# Side-chain replacements in a minibinder against Altered inheritance of mitochondria protein 19

The target is Altered inheritance of mitochondria protein 19 from Mortierellaceae, or possibly one domain of it: MATTSASALEYQRSTLYRLAASPYPEWSLSALCAASIPAAARLSPAMPHFGIVMGFSAIWAGSGYMKYVGDAENGSGTTTAWCLTYLFLNLRRTIRQPKPMPSLLVAGVFSNLVISGRKTLEVEFGI

The starting design is a 63-residue minibinder: DHSPEYGAIGSAAISLHLIAFVLALINPAAKPLLREARKIHIYTIIYLAIEIERERERERERN

Predicted complex (target, then binder):
Amino acid sequence: MATTSASALEYQRSTLYRLAASPYPEWSLSALCAASIPAAARLSPAMPHFGIVMGFSAIWAGSGYMKYVGDAENGSGTTTAWCLTYLFLNLRRTIRQPKPMPSLLVAGVFSNLVISGRKTLEVEFGI
Amino acid sequence: DHSPEYGAIGSAAISLHLIAFVLALINPAAKPLLREARKIHIYTIIYLAIEIERERERERERN
């Protein structure tokens, strides 16, 4: 039970470490991405091409699988790289045309980037 | 956009990472390759983001 400010900080840090080792953030993002495929297939101007959406969904499912089998370093790094790529490709469009599904995808990508990016910085830079 | 070099560089980094990712899923001996391909992918995307923003800045200044 957390009873002090130091304990609260330790609790939050422990939660981020557990999420970074867990495949569930990536699998949730993969499922959300897969749910957006119908909108992308209708050639909505706010959505990425459906092939891109399918590709990202598959990649994040695979990176979650790497975390599931115990390889959180490579899984987190893969998630980070592809989250950055998704934002590089789609962030400007989503800001210009803030529709519900693309905005939710960007929010999910950013959340995963925070979780897995923290782990990747730790691995890459020893922080 | 009239910068096919950026598309080629980005495509190469993405392809390398995808190939290494699939290989590492099949054969754990490919995990060092995956680590290097991941670094290349991240560096390339950051580089491209910076360069494309610099191109947009120059275009705004001309207009």
């Amino acid at each position: 039970m957390a009873t002090t400010s130091a304990s609260a900080l330790e609790y939050q840090r422990s939660t981020l470490y557990r999420l970074a080792a867990s495949p569930y953030p990536e699998w949730s993002l993969s499922a959300l991405c897969a749910a957006s495929i119908p909108a992308a297939a209708r050639l909505s101007p706010a959505m990425p091409h459906f092939g891109i959406v399918m590709g990202f969904s598959a990649i994040w499912a695979g990176s979650g699988y790497m975390k599931y089998v115990g390889d959180a370093e490579n899984g987190s790094g893969t998630t980070t790289a592809w989250c950055l790529t998704y934002l590089f490709l789609n962030l400007r469009r989503t800001i210009r045309q803030p529709k519900p599904m693309p905005s939710l995808l960007v929010a999910g990508v950013f959340s995963n980037l925070v979780i897995s990016g923290r782990k990747t910085l730790e691995v890459e830079f020893g922080i | 956009d009239h910068s096919p070099e950026y598309g080629a560089i980005g495509s190469a980094a993405i392809s390398l990472h995808l190939i290494a990712f699939v290989l590492a899923l099949i054969n754990p001996a490919a995990k060092p390759l995956l680590r290097e391909a991941r670094k290349i992918h991240i560096y390339t995307i950051i580089y491209l983001a910076i360069e494309i923003e610099r191109e947009r800045e120059r275009e705004r200044e001309r207009n």

All structures and binding effects here are model predictions, and experiments might show otherwise.

## Arg38Lys, Leu48Ser and Arg56Asp

In short, these replacements in the binder's second helix are predicted to leave binding about the same. Lys38 keeps the salt bridge to target Glu124 but loses the hydrogen bond to target Asn74, while Ser48 still touches target Phe88. Asp56 removes a positive charge from beside target Arg92 without forming a lasting contact. The starting design remains the parent sequence, the best so far and the basis for the next variant.

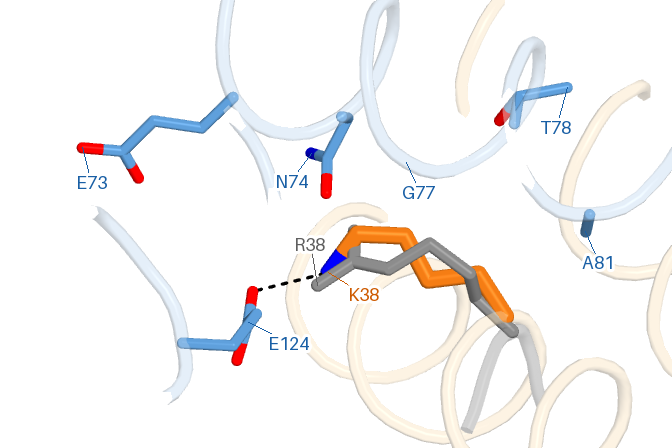
Arg38Lys near target Asn74, Gly77 and Glu124, with the old side chain gray, the new one orange and target residues blue. These views use one predicted model apiece and draw its polar contacts as dashes; the text goes by what most predictions agree on, which may be fewer bonds.

## His17Gln, Arg38Phe and Ile52Ala

This variant is classed as affinity-neutral in the prediction. In the first helix, Gln17 hydrogen-bonds to target Thr78 and Trp82, the residues histidine contacts. Phe38 trades arginine's polar bonds for packing against target Asn74, Gly77 and Glu124, suggesting that a charge is dispensable here. The short Ala52 scarcely reaches target Phe88. The parent sequence is unchanged.

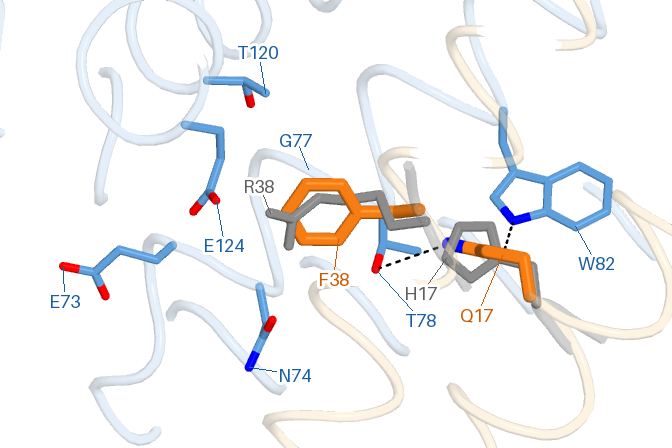
Arg38Phe and His17Gln with target Asn74, Thr78, Trp82 and Glu124.

## Phe21Tyr, Leu25Ser, Leu34Tyr and Arg38His

Relative to the parent sequence, this set seems to disfavor the modelled complex. Binder Phe21 lies against target Gly62, Ser63, Met66 and Thr78, whereas Tyr21 retains only Met66, and Ser25 gives up leucine's contact with target Tyr65. Tyr34 adds a hydrogen bond to target Thr78, and His38 keeps the one to target Asn74 but loses the salt bridge. Reduced packing by the first helix plausibly contributes, and the variant is dropped.

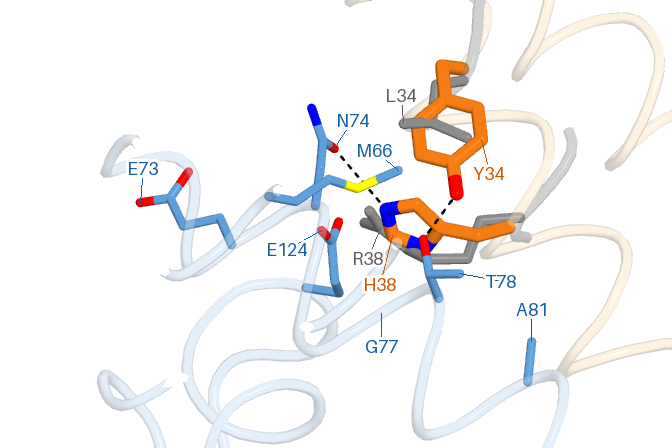
Arg38His and Leu34Tyr with target Met66, Asn74, Thr78 and Glu124.

## Leu25Asn, Leu34Gln, His41Tyr and Ala49Met

The predicted consequence for complex formation is a loss. The variant cannot be placed reliably on the target, so its contacts are unknown. In the parent sequence, which is retained, Leu25 and Leu34 meet target Tyr65 and Met66 respectively, and His41 hydrogen-bonds to target Thr85. Polar amides may cover that surface poorly, and tyrosine may be too large for the histidine site.

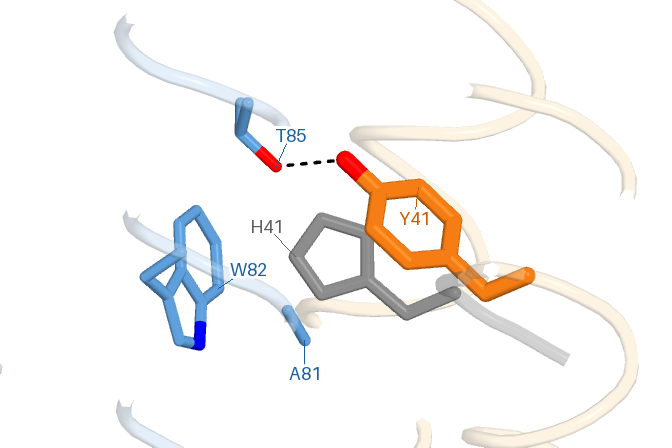
His41Tyr with target Ala81, Trp82 and Thr85.

## Ile14Tyr, His17Met, Phe21Leu and Lys31Arg

The computed effect is strongly unfavorable for binding, and no dependable bound structure emerges. Methionine cannot readily reproduce the hydrogen bond from binder His17 to target Trp82, and leucine lacks the broad ring of binder Phe21. Either could matter, as could added bulk at position 14 or an altered salt bridge from position 31 to target Asp71. None is kept.

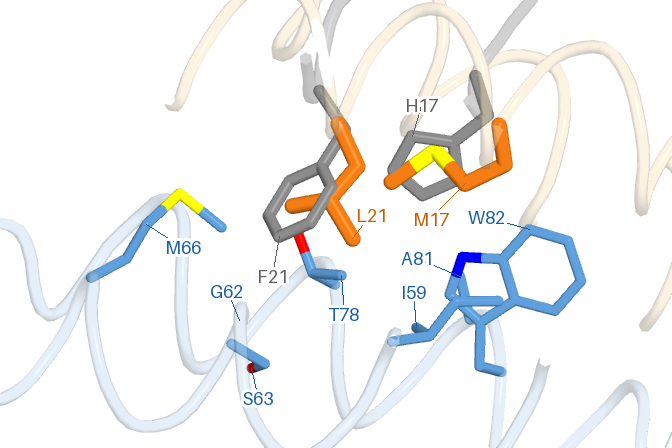
Phe21Leu and His17Met with target Gly62, Ser63, Met66, Thr78 and Trp82.

## Pro4Glu and Ile14Met

Applied to the parent sequence, this pair is predicted to favor binding. Met14 rests on target Trp82 as isoleucine does, and neither residue at position 4 holds a contact with the target, so the contacts do not explain the gain. Flexible methionine may fit the indole ring better, or glutamate may affect the start of the helix. Both replacements enter the parent sequence.

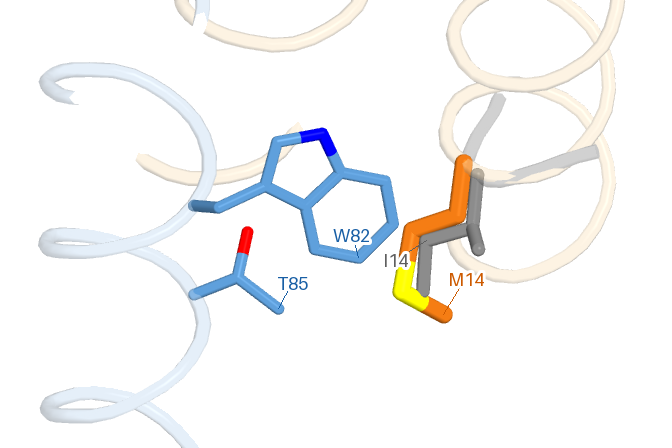
Ile14Met with target Trp82 and Thr85.

## Arg35Lys and Arg38Asn

The prediction for this pair, briefly, is little or no change in binding. Lys35 loses arginine's salt bridge to target Glu73. Asn38 still touches target Gly77 but bonds to neither Asn74 nor Glu124, while binder Ile42 gains contact with target Leu84. The lost charge pairs may contribute little, or the new packing may offset them. Neither replacement is carried forward.

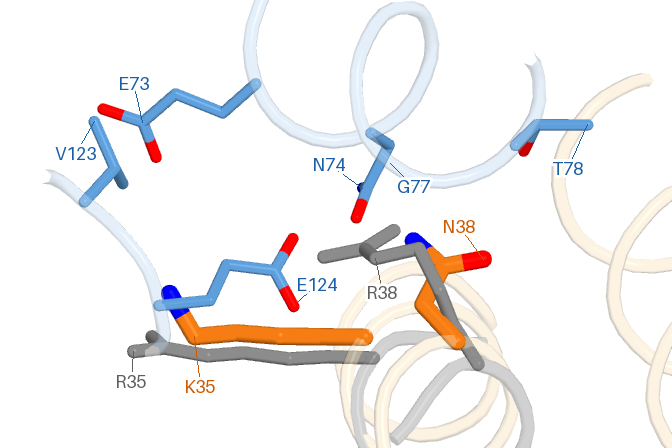
Arg38Asn and Arg35Lys with target Glu73, Asn74, Gly77 and Glu124.

## Lys31Ile, Leu48Lys and Arg56Leu

The prediction classes this variant as affinity-reducing. Ile31 cannot form lysine's salt bridge to target Asp71, and Lys48 sets a charged side chain against target Phe88 in place of a hydrophobic one. Leu56 removes a like-charge pairing with target Arg92, but also the packing there. The lost salt bridge is one plausible cause, and the parent sequence stands.

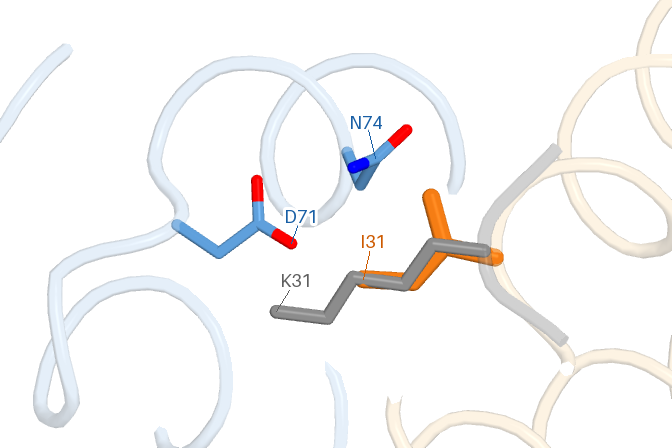
Lys31Ile with target Asp71 and Asn74.

## Met14Leu, Ile52Tyr and Arg56Asp

Compared with the parent sequence, these replacements are expected to favor complex formation. Leu14 stays on target Trp82, and Tyr52 offers target Phe88 an aromatic partner in place of an aliphatic one. Asp56 turns a like-charge pairing with target Arg92 into a salt bridge, although it forms none in the first variant. Binder His17 also gains a hydrogen bond to target Thr78. The credit cannot be divided, and all three replacements are carried forward.

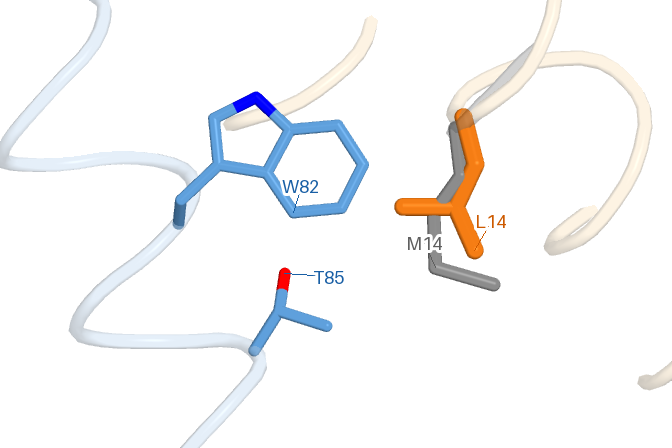
Met14Leu with target Trp82 and Thr85.

## Ala24Leu, Leu34Met and Arg38Asn

For complex formation, the modelled consequence is a large loss. Leu24 gains packing on target Met66, and Met34 and Asn38 both reach target Thr78, though the salt bridge from position 38 disappears. Meanwhile, binder His17 loses its hydrogen bond to that threonine, and binder Phe21 and Leu25 part from target Ser63 and Tyr65 respectively. Bulk at position 24 may displace the first helix. The variant is set aside.

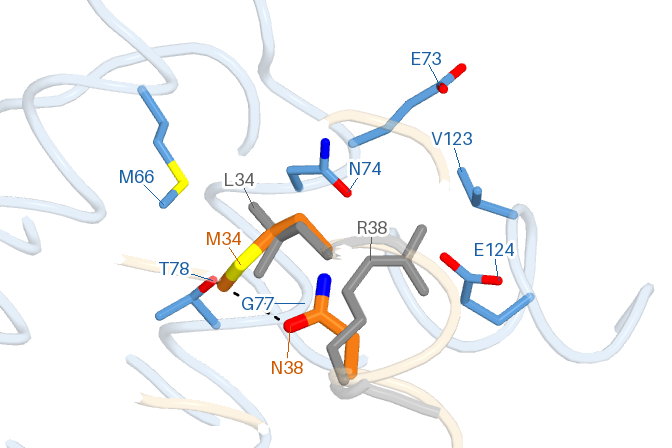
Arg38Asn and Leu34Met with target Met66, Asn74, Gly77 and Thr78.

## Leu18Tyr, Leu34Pro, Lys39Asn and Asp56Thr

The predicted effect on binding is highly unfavorable, and the bound arrangement is too uncertain to interpret. In the parent sequence, Leu18 contacts target Ile59 and Trp82, while Lys39 and Asp56 form salt bridges to target Glu124 and Arg92 respectively. Both binder charges are removed, tyrosine may crowd its site, and proline probably distorts the second helix. The parent sequence is retained.

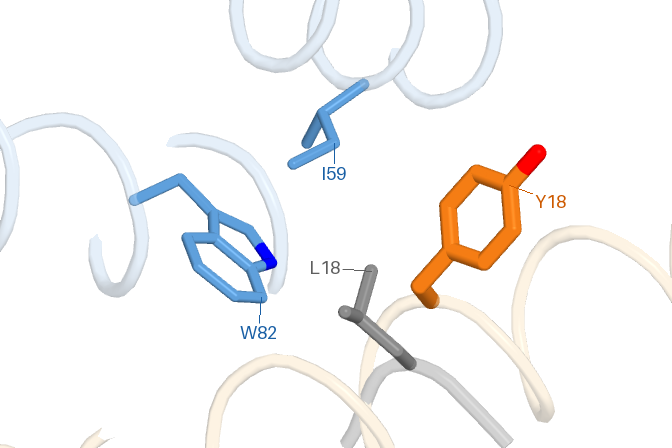
Leu18Tyr with target Ile59 and Trp82.

## Leu14Met, Arg38Tyr, Ile45Met and Asp56Arg

Introduced into the parent sequence, this set favors predicted binding. Tyr38 lies along target Asn74, Gly77 and Glu124 and hydrogen-bonds to the last, while binder Arg35 gains salt bridges to target Glu73 and Glu124. Met14 remains on target Trp82, and Met45 keeps target Thr85 and Phe88 but leaves Leu84. Arg56 gives up the salt bridge and sits near the like charges of target Arg92 and Arg96, a cost that other changes may outweigh. This variant becomes the parent sequence.

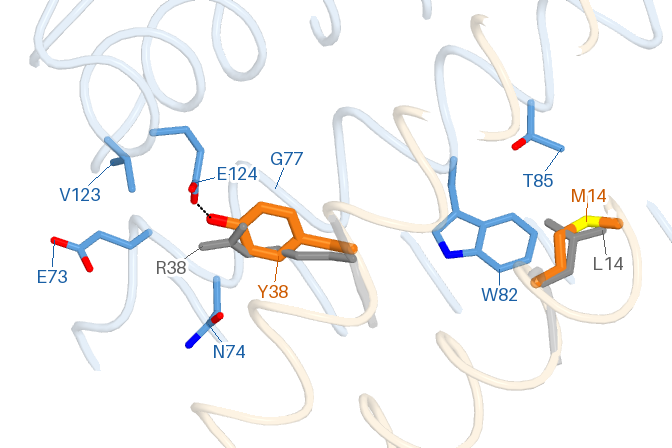
Arg38Tyr and Leu14Met with target Asn74, Gly77, Trp82 and Glu124.

## Leu34Ile and Met45Ile

Put briefly, weaker binding is predicted for this pair. Ile34 meets target Met66 and Asn74 just as leucine does, and Ile45 regains target Leu84 while keeping Thr85 and Phe88, so the contacts offer no explanation. Isoleucine branches close to the backbone and may suit one or both helical positions less well. Neither replacement is adopted.

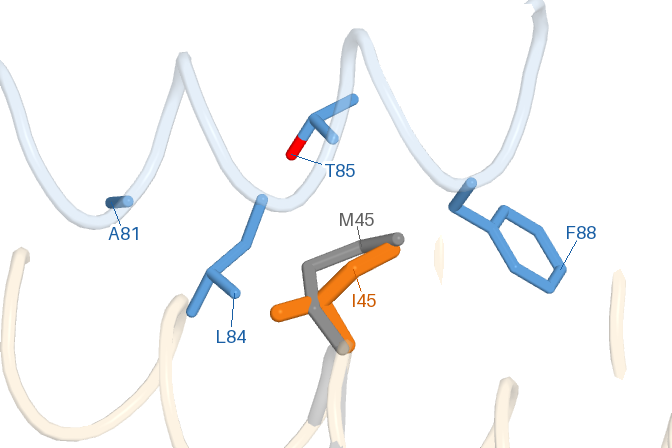
Met45Ile with target Ala81, Leu84, Thr85 and Phe88.

## Ala24Val, Leu25Tyr and Met45Arg

This variant is computed to be strongly affinity-reducing, with no reliable placement on the target. Arginine brings a charge to where binder Met45 meets target Thr85 and Phe88, and both first-helix replacements add bulk near target Met66. Charge burial and crowding are therefore possible causes. The parent sequence stays as it is.

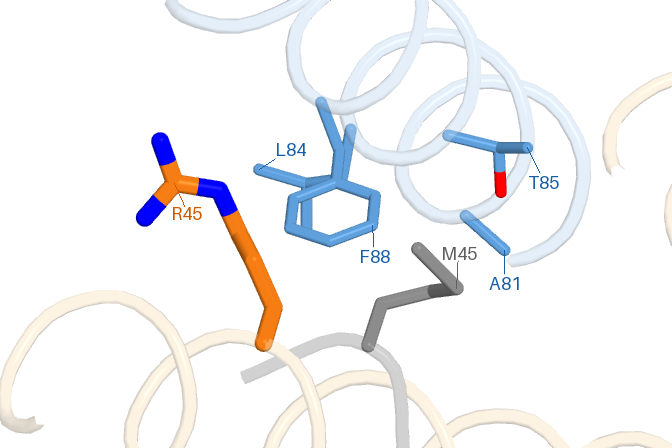
Met45Arg with target Leu84, Thr85 and Phe88.

## Leu18Gln and Ala24Met

Against the parent sequence, this pair appears to disfavor the modelled complex greatly. Polar Gln18 keeps target Trp82 but loses leucine's hydrophobic contact with Ile59, and Met24 only grazes target Asp71 and Asn74. Binder Phe21 and Leu25 again separate from target Ser63 and Tyr65. That pattern also accompanies Ala24Leu, which supports, without proving, a need for a small residue at position 24. The pair is discarded.

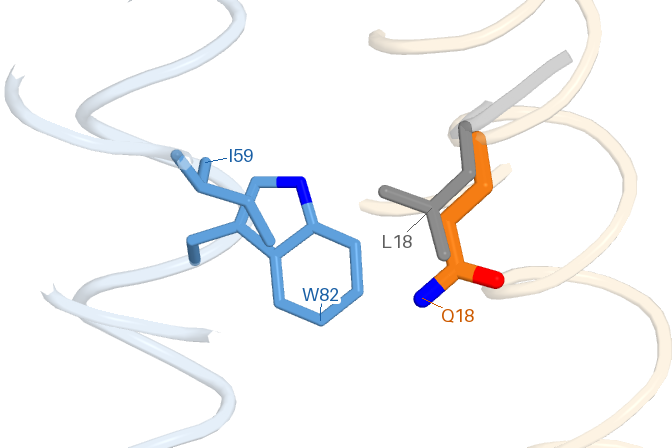
Leu18Gln with target Ile59 and Trp82.

## Ala24Val and Arg56Glu

The expected consequence is a loss in complex formation. Val24 presses on target Met66, which alanine only brushes, and Glu56 hardly reaches target Arg92 despite its complementary charge. Crowding at position 24 or the loss of arginine's packing could be responsible. The parent sequence is kept.

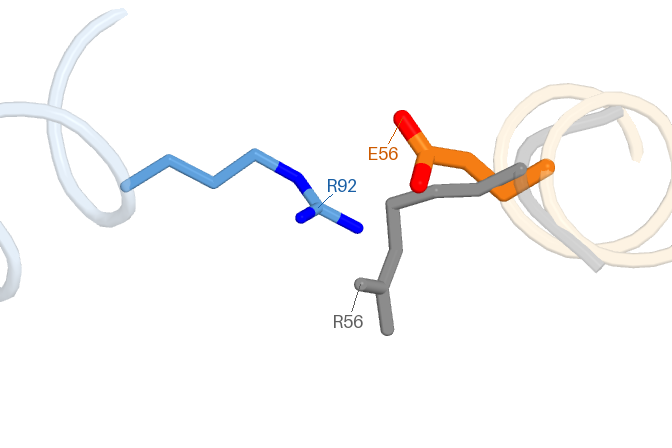
Arg56Glu with target Arg92.

## His17Asn, Phe21Ile and Met45Phe

The modelled effect is very unfavorable for binding. Asn17 touches target Trp82 but lacks histidine's hydrogen bonds to it and to Thr78. Ile21 holds target Met66 and Thr78 but loses Gly62 and Ser63. Because Phe45 keeps methionine's partners, the first-helix replacements seem the likelier causes. None is carried forward.

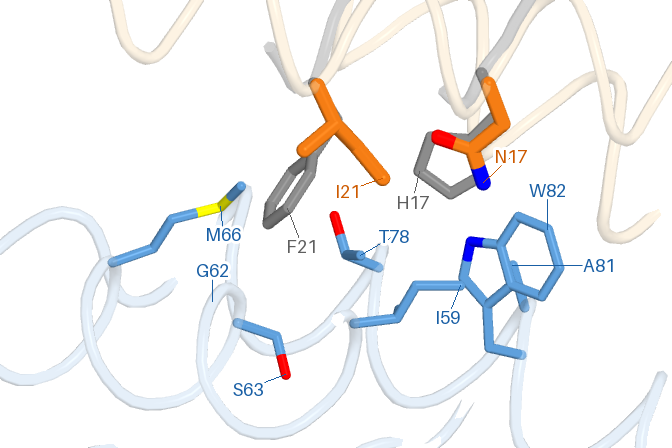
Phe21Ile and His17Asn with target Gly62, Ser63, Met66, Thr78 and Trp82.

## The resulting design and what the target favors

The best design overall is the variant made by Leu14Met, Arg38Tyr, Ile45Met and Asp56Arg. It is predicted to bind far better than the starting design, with a confidently modelled interface, and its net replacements are Pro4Glu, Ile14Met, Arg38Tyr, Ile45Met and Ile52Tyr.

Its sequence is: DHSEEYGAIGSAAMSLHLIAFVLALINPAAKPLLREAYKIHIYTMIYLAIEYERERERERERN

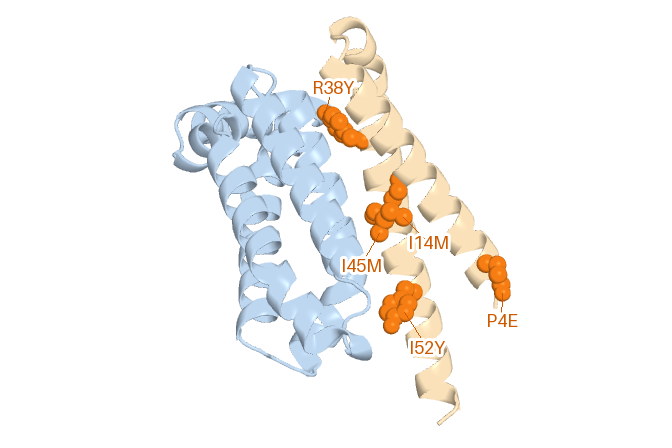
The final complex, with the target pale blue, the binder pale orange and side chains that differ from the start as orange spheres.

Since replacements always come in groups, preferences at single positions are inferences. On the binder's first helix, the predictions favor methionine or leucine at 14 against target Trp82, and histidine or possibly glutamine at 17 to hydrogen-bond with target Thr78 and Trp82. They also favor hydrophobic Leu18, Phe21 and Leu25 across the target surface from Ile59 to Met66, beside a small Ala24.

On the second helix, they favor Lys31 opposite target Asp71, Leu34 on target Met66, and His41 bonded to target Thr85, with hydrophobic Ile42 alongside. Binder Arg35, Tyr38 and Lys39 surround target Glu124, although position 38 tolerates varied chemistry. Binder Met45, Leu48 and Tyr52 supply nonpolar and aromatic surface for target Phe88. Binder Glu53 pairs with target Arg92, while position 56 shows no consistent charge preference.

The predictions argue against enlarging binder Ala24, replacing Phe21 or Leu34, putting polar residues at 18 or 25, removing the charge at 31 or introducing one at 45. Overall, they favor preserving the first helix's packing and hydrogen bonds over adding contacts at their expense.